# Editing a minibinder against MoaE

The target is molybdenum cofactor biosynthesis protein MoaE from a Chloroflexota bacterium.

Target sequence: MSERYIEITSEEINFEKLYDFCNENHFGAVNVFFGVTRNFNNNKKVLFLEYEAYEEMSKKIINQIIDEMMNKWDIGKVAISHRFGRVNIGKISMILVISSKHRKNSISATDYFIDRLKEIVPIWKKEFYEDGENWLSSTPG

Starting binder sequence: MIEEIKEAMEEVKKLEKEKKPTIKVESKNFKFKMEKKKNKVEIAIHVKELNKEIQELIEKLVELAIKEALEQ

Folding the sequences together gives this model.
């Protein structure tokens, strides 16, 4: 069975599928990270975010990040799903699940993945307001 | 571990009025962290057991945490 599952999708993320992929009884720890859209600005109400993704390049770069963290820590399985397209406020935009024998490894690998994802994965987001749109040039959020 | 997760749910409910950008609940077999950022909420959960009941409790805890993070 593969040690990694990578998904970039316009659909709502199925947490059960990601959790089950990483669910093996011989691992002693699981770390789960959820990214959720939220209304930020006191001056304007954000209605929704739209994520734009270069799917094939994003999957390639995510595979590279997983290779890097598997070289740094003894981790078991990694499952990652990130949305593209419209994500309403309060909806999950990404889920990352990492299992390992020792808890500090899954926690450290999670932090590493999130930092690297923000740095190099080409997934962009744009905020939509009641009276217009504002382009954000940050990587995933 | 199940009781630790249930206790975390109660703690999240109690902390809703504190308006802190970061909420942590930690115990021996379970860790929860919620961090409110500019345009997203980040939720990290650490567990030592992977079964269906734990998964369902995690889903309930995340739903509660999202609700609390988005309320005024």
């Amino acid at each position: 069975m593969s040690e990694r599952y990578i998904e970039i999708t316009s659909e709502e993320i199925n947490f059960e599928k990601l959790y089950d992929f990483c669910n093996e009884n011989h691992f002693g720890a699981v770390n789960v990270f959820f990214g959720v859209t939220r209304n930020f600005n006191n001056n304007k109400k954000v209605l929704f975010l739209e994520y734009e993704a270069y799917e094939e390049m994003s999957k390639k770069i995510i595979n590279q990040i997983i290779d890097e963290m598997m070289n740094k820590w003894d981790i078991g399985k990694v499952a990652i799903s990130h949305r593209f397209g419209r994500v309403n406020i309060g909806k999950i935009s990404m889920i990352l699940v990492i299992s390992s024998k020792h808890r500090k490894n899954s926690i450290s690998a999670t932090d590493y993945f999130i930092d690297r994802l923000k740095e190099i994965v080409p997934i962009w987001k744009k905020e939509f307001y009641e009276d217009g749109e504002n382009w954000l040039s940050s990587t995933p959020g | 571990m199940i009781e630790e997760i249930k206790e975390a749910m109660e703690e999240v409910k109690k902390l809703e009025k504190e308006k802190k950008p970061t909420i942590k609940v930690e115990s021996k077999n379970f860790k929860f962290k919620m961090e409110k950022k500019k345009n997203k909420v980040e939720i990290a959960i650490h567990v030592k057991e992977l079964n269906k009941e734990i998964q369902e409790l995690i889903e309930k805890l995340v739903e509660l945490a999202i609700k609390e993070a988005l309320e005024q």

All structures and binding outcomes here are computed predictions, and none has been measured.

## 1. N39->D

Binder loop residue N39 pairs backbones with target R38 and hydrogen bonds to target K125 and E127. Does N39->D reduce predicted binding?

No, it increases it, and this mutant becomes the current lead. D39 keeps the backbone pairing and forms a salt bridge with target K125. Aspartate is about the size of asparagine, so the gain probably comes from placing a negative charge beside the lysine.

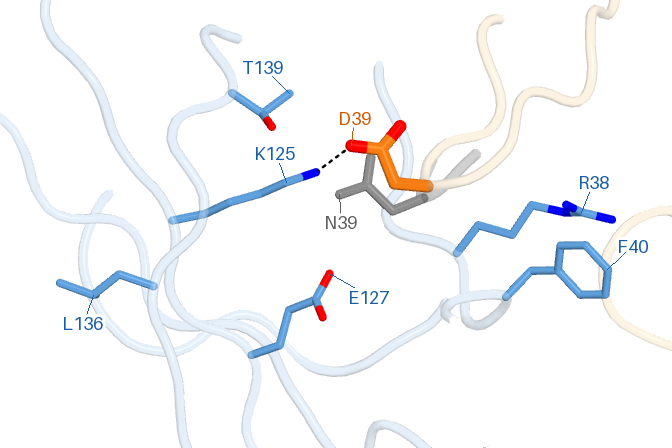
N39->D near target R38, K125 and E127, with the old side chain gray, the new one orange and target residues blue. Each close-up shows one of several predicted models, with close polar atoms joined by dashes; the text follows the consensus of the predictions, so the two can differ.

## 2. M34->L

Binder M34, on strand 2, has no lasting contact with the target. Is M34->L expected to help or harm binding?

Neither, really, so the current lead stays. L34 makes no lasting contact either, which is probably why this exchange of hydrophobic side chains matters little.

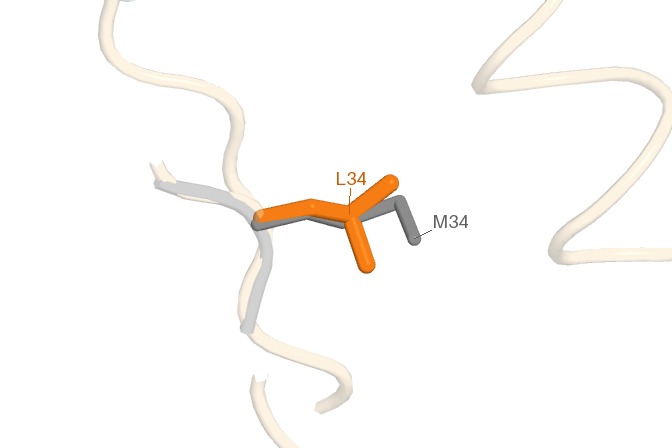
M34->L, with no target residue near enough to be drawn.

## 3. H46->V and K52->R

On binder strand 3, H46 hydrogen bonds to target N31 and the V30 backbone and rests against target R103 and I107. On helix 2, K52 forms a salt bridge with target E16. Do H46->V and K52->R raise predicted binding?

They don't; they lower it sharply and are dropped. The mutant cannot be placed reliably on the target. Valine has no side-chain hydrogen bonding groups, while arginine preserves lysine's charge, so H46->V is the likelier cause, though it is not tested alone.

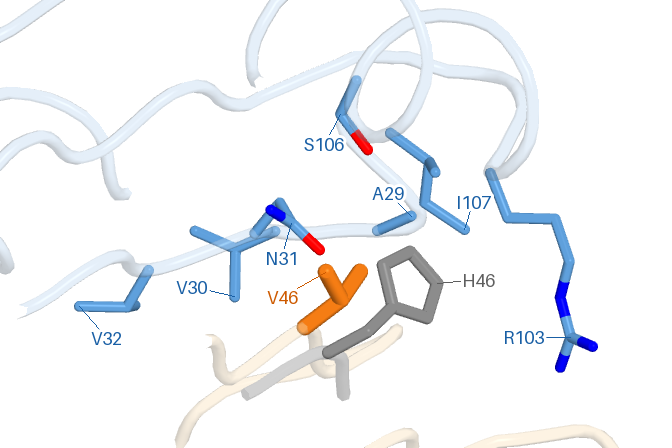
H46->V, overlaid on the current lead's pose, near target V30, N31, R103 and I107.

## 4. N51->M and V62->Y

Binder loop residue N51 grazes target Y19 and N23, and V62 on helix 2 sits against target F34. Do N51->M and V62->Y reduce predicted binding?

Yes, greatly, and neither is kept. No dependable bound arrangement emerges. Tyrosine may be too bulky for the space beside target F34, but the methionine could also contribute.

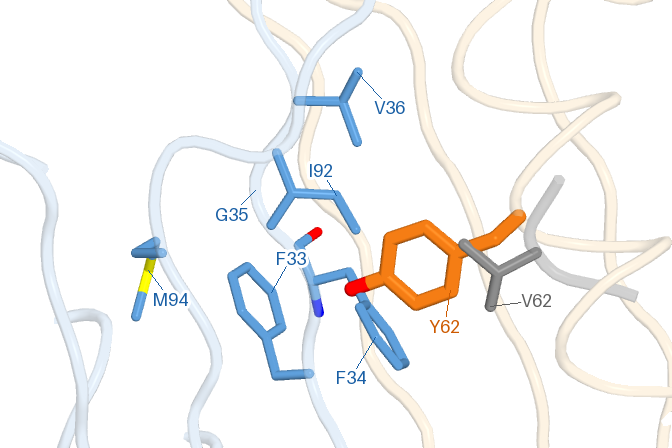
V62->Y, overlaid on the current lead's pose, near target F34, V36, I92 and M94.

## 5. V47->I and I66->A

Binder V47, on strand 3, pairs backbones with target V30 and also leans on it. I66, on helix 2, touches target V36. Do V47->I and I66->A help or harm modelled binding?

They harm it, so the current lead stands. I47 keeps the backbone bond and reaches target Y19, and A66 still touches target V36. Binder L70 gains contact with target I89, but binder E49 and L50 lose target Y19 and V30, respectively. The loss may reflect a disturbed loop, less hydrophobic burial by alanine, or both.

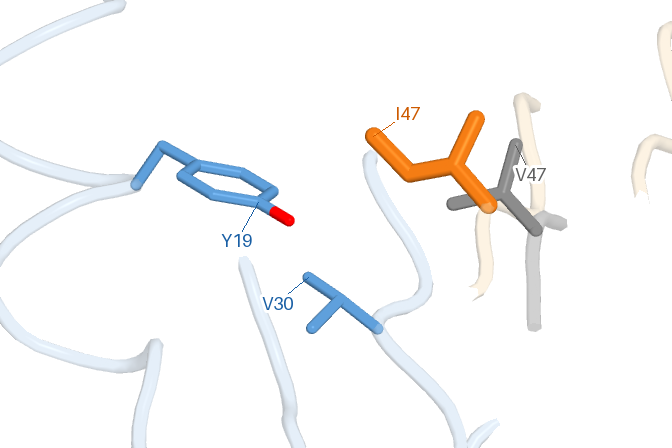
V47->I beside target Y19 and V30.

## 6. I45->F and E49->R

Binder I45, on strand 3, pairs backbones with target V32, and loop residue E49 makes a backbone hydrogen bond to target Y19. Do I45->F and E49->R raise predicted binding?

They don't; it falls steeply, and both are discarded. F45 keeps the pairing and meets target F15, V32 and F34, while R49 bonds to the backbone of target N25. However, binder L50 loses target V30, and binder K52 and Q55 both lose target E16. The large ring may wedge helix 2 away from the target, although the charge reversal could share the blame.

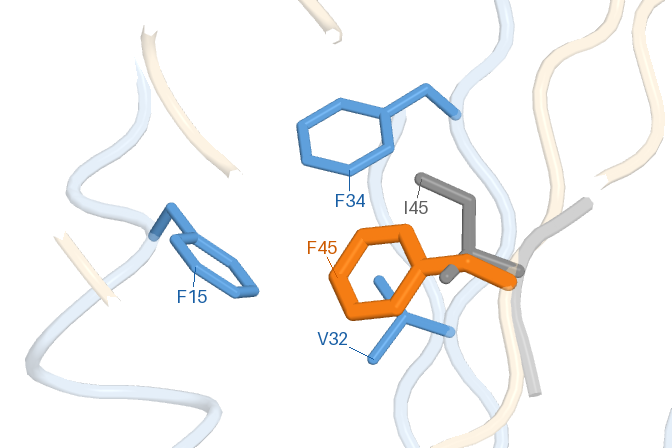
I45->F among target F15, V32 and F34.

## 7. K40->E and A44->E

On binder strand 3, K40 lies near the similarly charged target K118, and A44 just brushes target V32 and F33. Do K40->E and A44->E reduce predicted binding?

No, they increase it, and both join the current lead. E40 forms a salt bridge with target K118. E44 touches and hydrogen bonds to target N31, despite lying near the acidic target D111, and binder H46 now rests on that asparagine too. Turning repulsion into attraction and adding a hydrogen bond are both plausible gains, and this mutant cannot separate them.

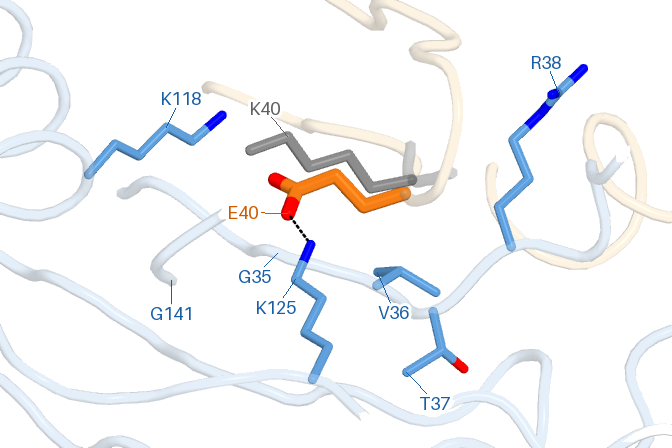
K40->E near target K118, K125 and G141.

## 8. D39->Y and E59->M

Binder D39 pairs backbones with target R38 and forms a salt bridge with target K125. E59, on helix 2, touches target F15. Are D39->Y and E59->M expected to help or harm binding?

Neither, and they are not kept. Y39 retains the backbone bond but trades the salt bridge for packing against target E127 and L136. M59 touches target F34 as well as F15. The added packing may offset the lost charge pair.

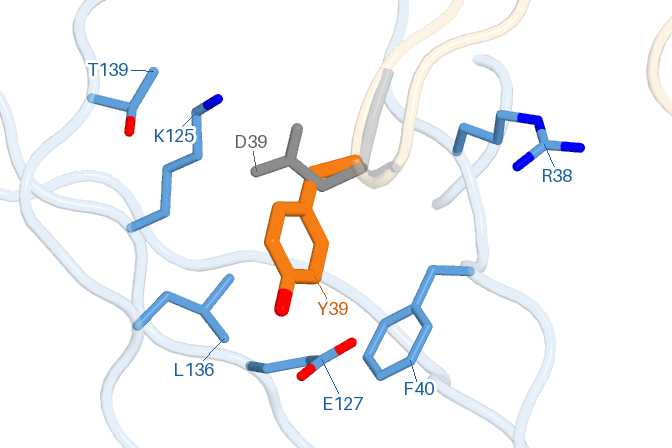
D39->Y near target R38, K125, E127 and L136.

## 9. D39->V, Q55->W and I58->V

Binder D39 engages target R38 and K125. On helix 2, Q55 lies against target F15, E16 and Y19, and I58 against target F15 and F34. Do D39->V, Q55->W and I58->V raise predicted binding?

They don't; they lower it severely and are set aside. Without a trustworthy pose, no contacts can explain the result. A lost salt bridge, an oversized tryptophan and reduced hydrophobic packing are all possibilities.

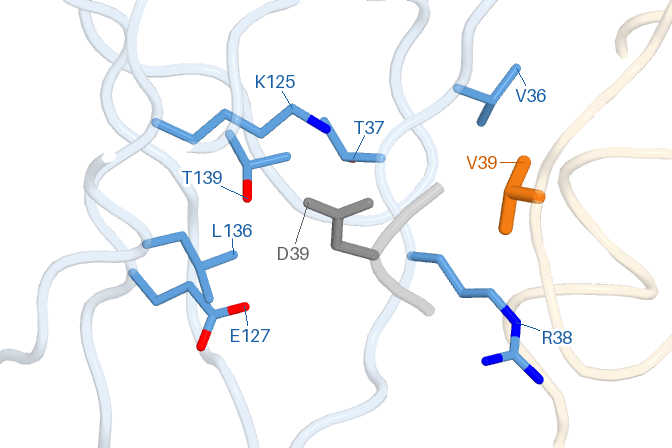
D39->V, overlaid on the current lead's pose, near target R38, K125 and E127.

## 10. K36->T, E44->R and I66->W

Binder K36, on strand 2, skims target R38. Binder E44 bonds to target N31 near target D111, and binder I66 rests on target V36 and G90. Do K36->T, E44->R and I66->W reduce predicted binding?

Yes, by a wide margin, so the current lead is unchanged. The mutant's position on the target is uncertain. Tryptophan may crowd target V36 and G90, or arginine may forfeit the bond to target N31, but neither idea is tested separately.

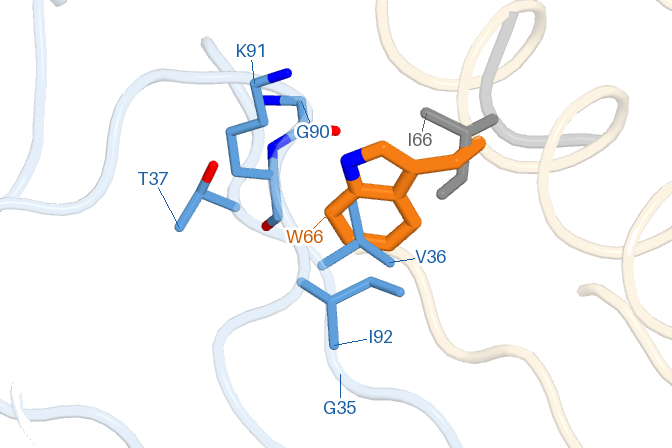
I66->W, overlaid on the current lead's pose, near target V36, G90 and I92.

## 11. E16->L, H46->N and Q55->R

The binder's own E16, on helix 1, has no stable target contact. Binder H46 engages target V30, N31, R103 and I107, and binder Q55 touches target F15, E16 and Y19. Do E16->L, H46->N and Q55->R help or harm predicted binding?

They help, and all three enter the current lead. N46 keeps histidine's contacts and adds hydrogen bonds to target R103 and S106, while binder S27 and K48 also engage that arginine. R55 keeps glutamine's packing and forms salt bridges with target E16 and D20, as binder K52 loses its bridge. L16 stays out of contact. The new polar bonds probably explain the gain, though no single edit can be credited.

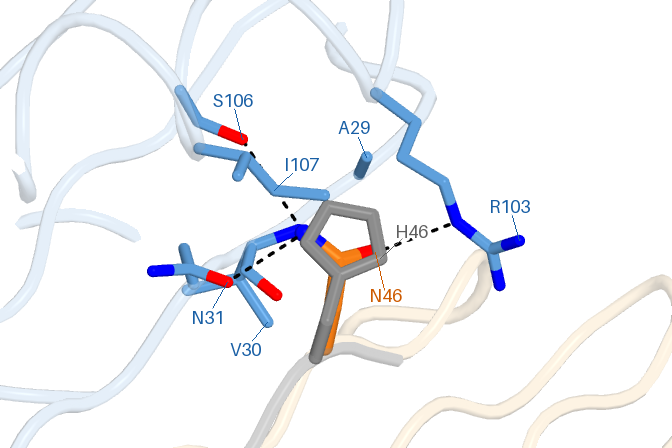
H46->N among target V30, N31, R103, S106 and I107.

## 12. E49->Y and I58->M

Binder E49 makes a backbone hydrogen bond to target Y19, and binder I58 touches target F15 and F34. Do E49->Y and I58->M raise modelled binding?

They don't; it is about flat, and neither is kept. Y49 only grazes target Y19 and G28, and binder L50 loses its backbone bond to target N23. M58 meets target F15, Y19 and V32, suggesting that a flexible hydrophobic side chain can find alternative packing on this patch.

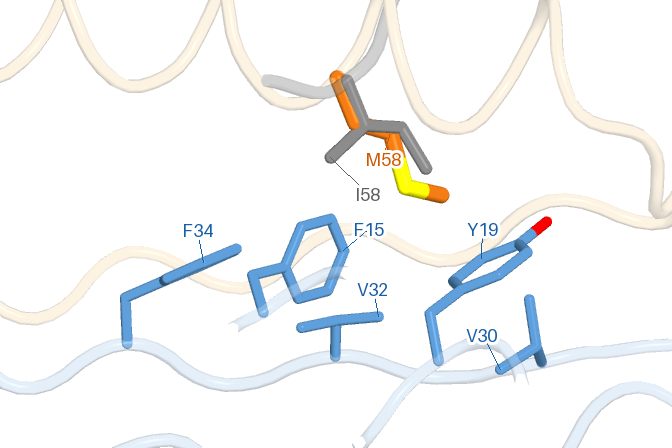
I58->M near target F15, Y19, V32 and F34.

## 13. K28->P

Binder loop residue K28 hydrogen bonds through its backbone to target R103. Does K28->P reduce predicted binding?

No, it holds about level, and the current lead stays. P28 makes the same bond, presumably through the backbone carbonyl, which proline retains.

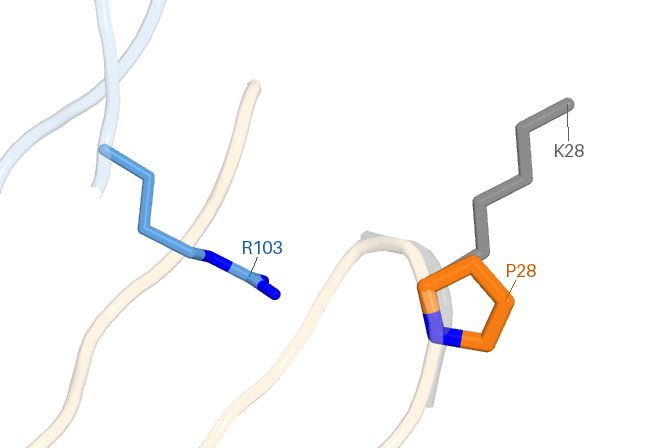
K28->P beside target R103.

## 14. S27->N, V47->M and L50->V

Binder S27 on strand 1, V47 on strand 3 and L50 in the following loop make backbone hydrogen bonds to target R103, V30 and N23, respectively. L50 also nestles against target N23, F27, A29 and V30. Do S27->N, V47->M and L50->V help or harm predicted binding?

Neither, really, so none is carried forward. N27 and M47 keep their backbone bonds. V50 loses its own but covers the same patch plus target Y19, and binder E49 and N51 form new backbone bonds to target G28 and Y19, respectively. The loop appears to adjust, with gains balancing losses.

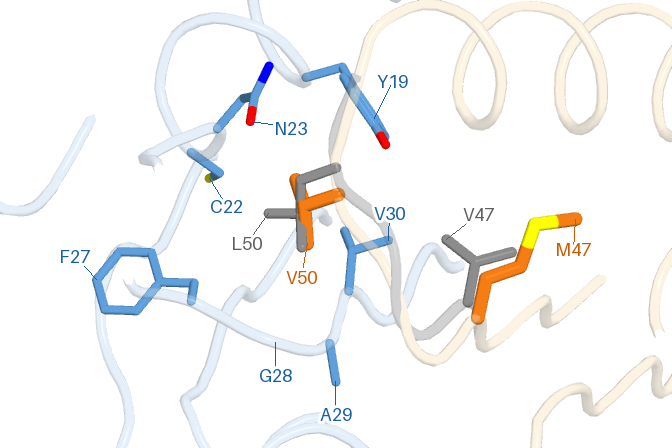
L50->V and V47->M near target Y19, N23, F27, A29 and V30.

## 15. E42->T, E49->R and V62->L

Binder E42, on strand 3, touches target F33 and forms a salt bridge with target K118. Binder E49 has a backbone bond to target Y19, and binder V62 meets target F34. Do E42->T, E49->R and V62->L raise predicted binding?

They don't; they lower it and are dropped. T42 and L62 keep their packing partners, but the salt bridge disappears. R49 scarcely reaches target N23 and G28, and binder L50 loses target F27 and A29. The missing charge pair and looser loop are both likely contributors.

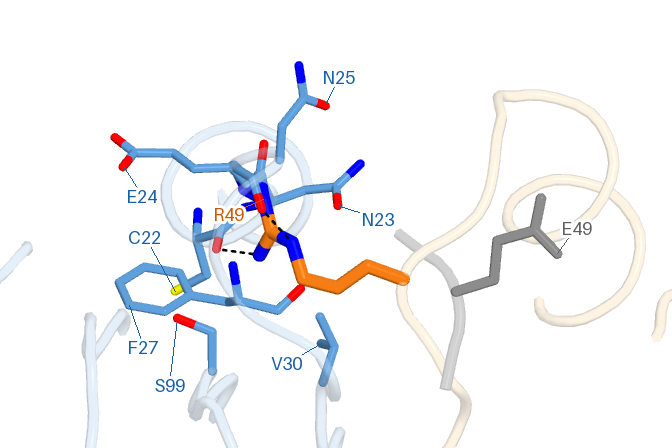
E49->R near target N23, E24, N25 and F27.

## 16. I54->E

Binder I54, on helix 2, makes only glancing contact with target Y19. Does I54->E reduce predicted binding?

Yes, it reduces it, and the current lead stands. E54 has no lasting target contact. Binder L50 gains contacts with target Y19, but binder N46 loses hydrogen bonds to target V30 and R103, and binder S27 loses target R103 too. The effect seems indirect: a charge replacing a hydrophobic side chain may unsettle the packing that positions these residues.

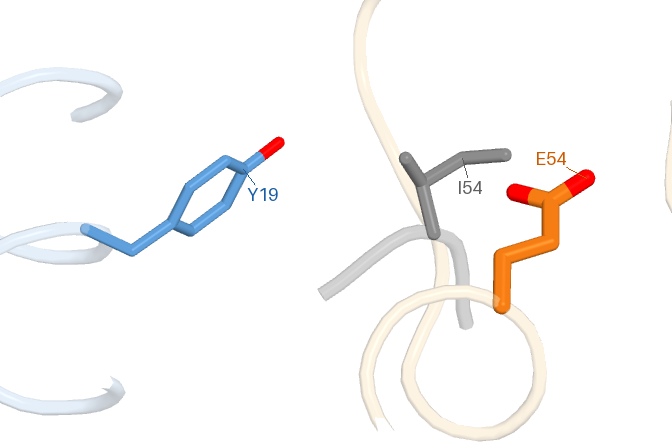
I54->E beside target Y19.

## What the predictions favor

The best design is mutant 11, carrying E16->L, N39->D, K40->E, A44->E, H46->N and Q55->R. It is predicted to bind far better than the start, with a confidently modelled interface.

Final binder sequence: MIEEIKEAMEEVKKLLKEKKPTIKVESKNFKFKMEKKKDEVEIEINVKELNKEIRELIEKLVELAIKEALEQ

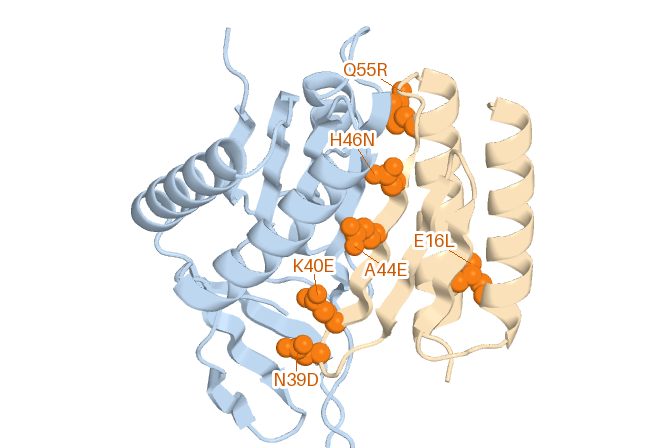
The whole final complex, with the target pale blue, the binder pale orange and side chains that differ from the start as orange spheres.

The predictions favor a binder that pairs along the target's strand, with the backbones of binder positions 39, 41, 43, 45 and 47 bonded to target R38, V36, F34, V32 and V30.

Around that pairing, they favor complementary polar side chains: acids at binder 39 and 42 for target K125 and K118, glutamate at 44 for target N31, asparagine at 46 for target N31, R103 and S106, and arginine at 55 for target E16 and D20. Binder E40 removes a repulsion, although its salt bridge is absent from the final model. Of the retained edits, only N39->D is tested alone.

They also favor moderately sized hydrophobic residues at binder 50 for target F27, A29 and V30, at 58 and 62 for the target F15 and F34 patch, and at 66 for target V36, with isoleucine kept at binder 54.

The predictions disfavor glutamate at binder 54. Less certainly, because these edits come in combinations, they disfavor aromatic rings at binder 45, 55, 62 or 66, alanine at 66, valine at 46, arginine at 44 or 49, and loss of the acid at 42.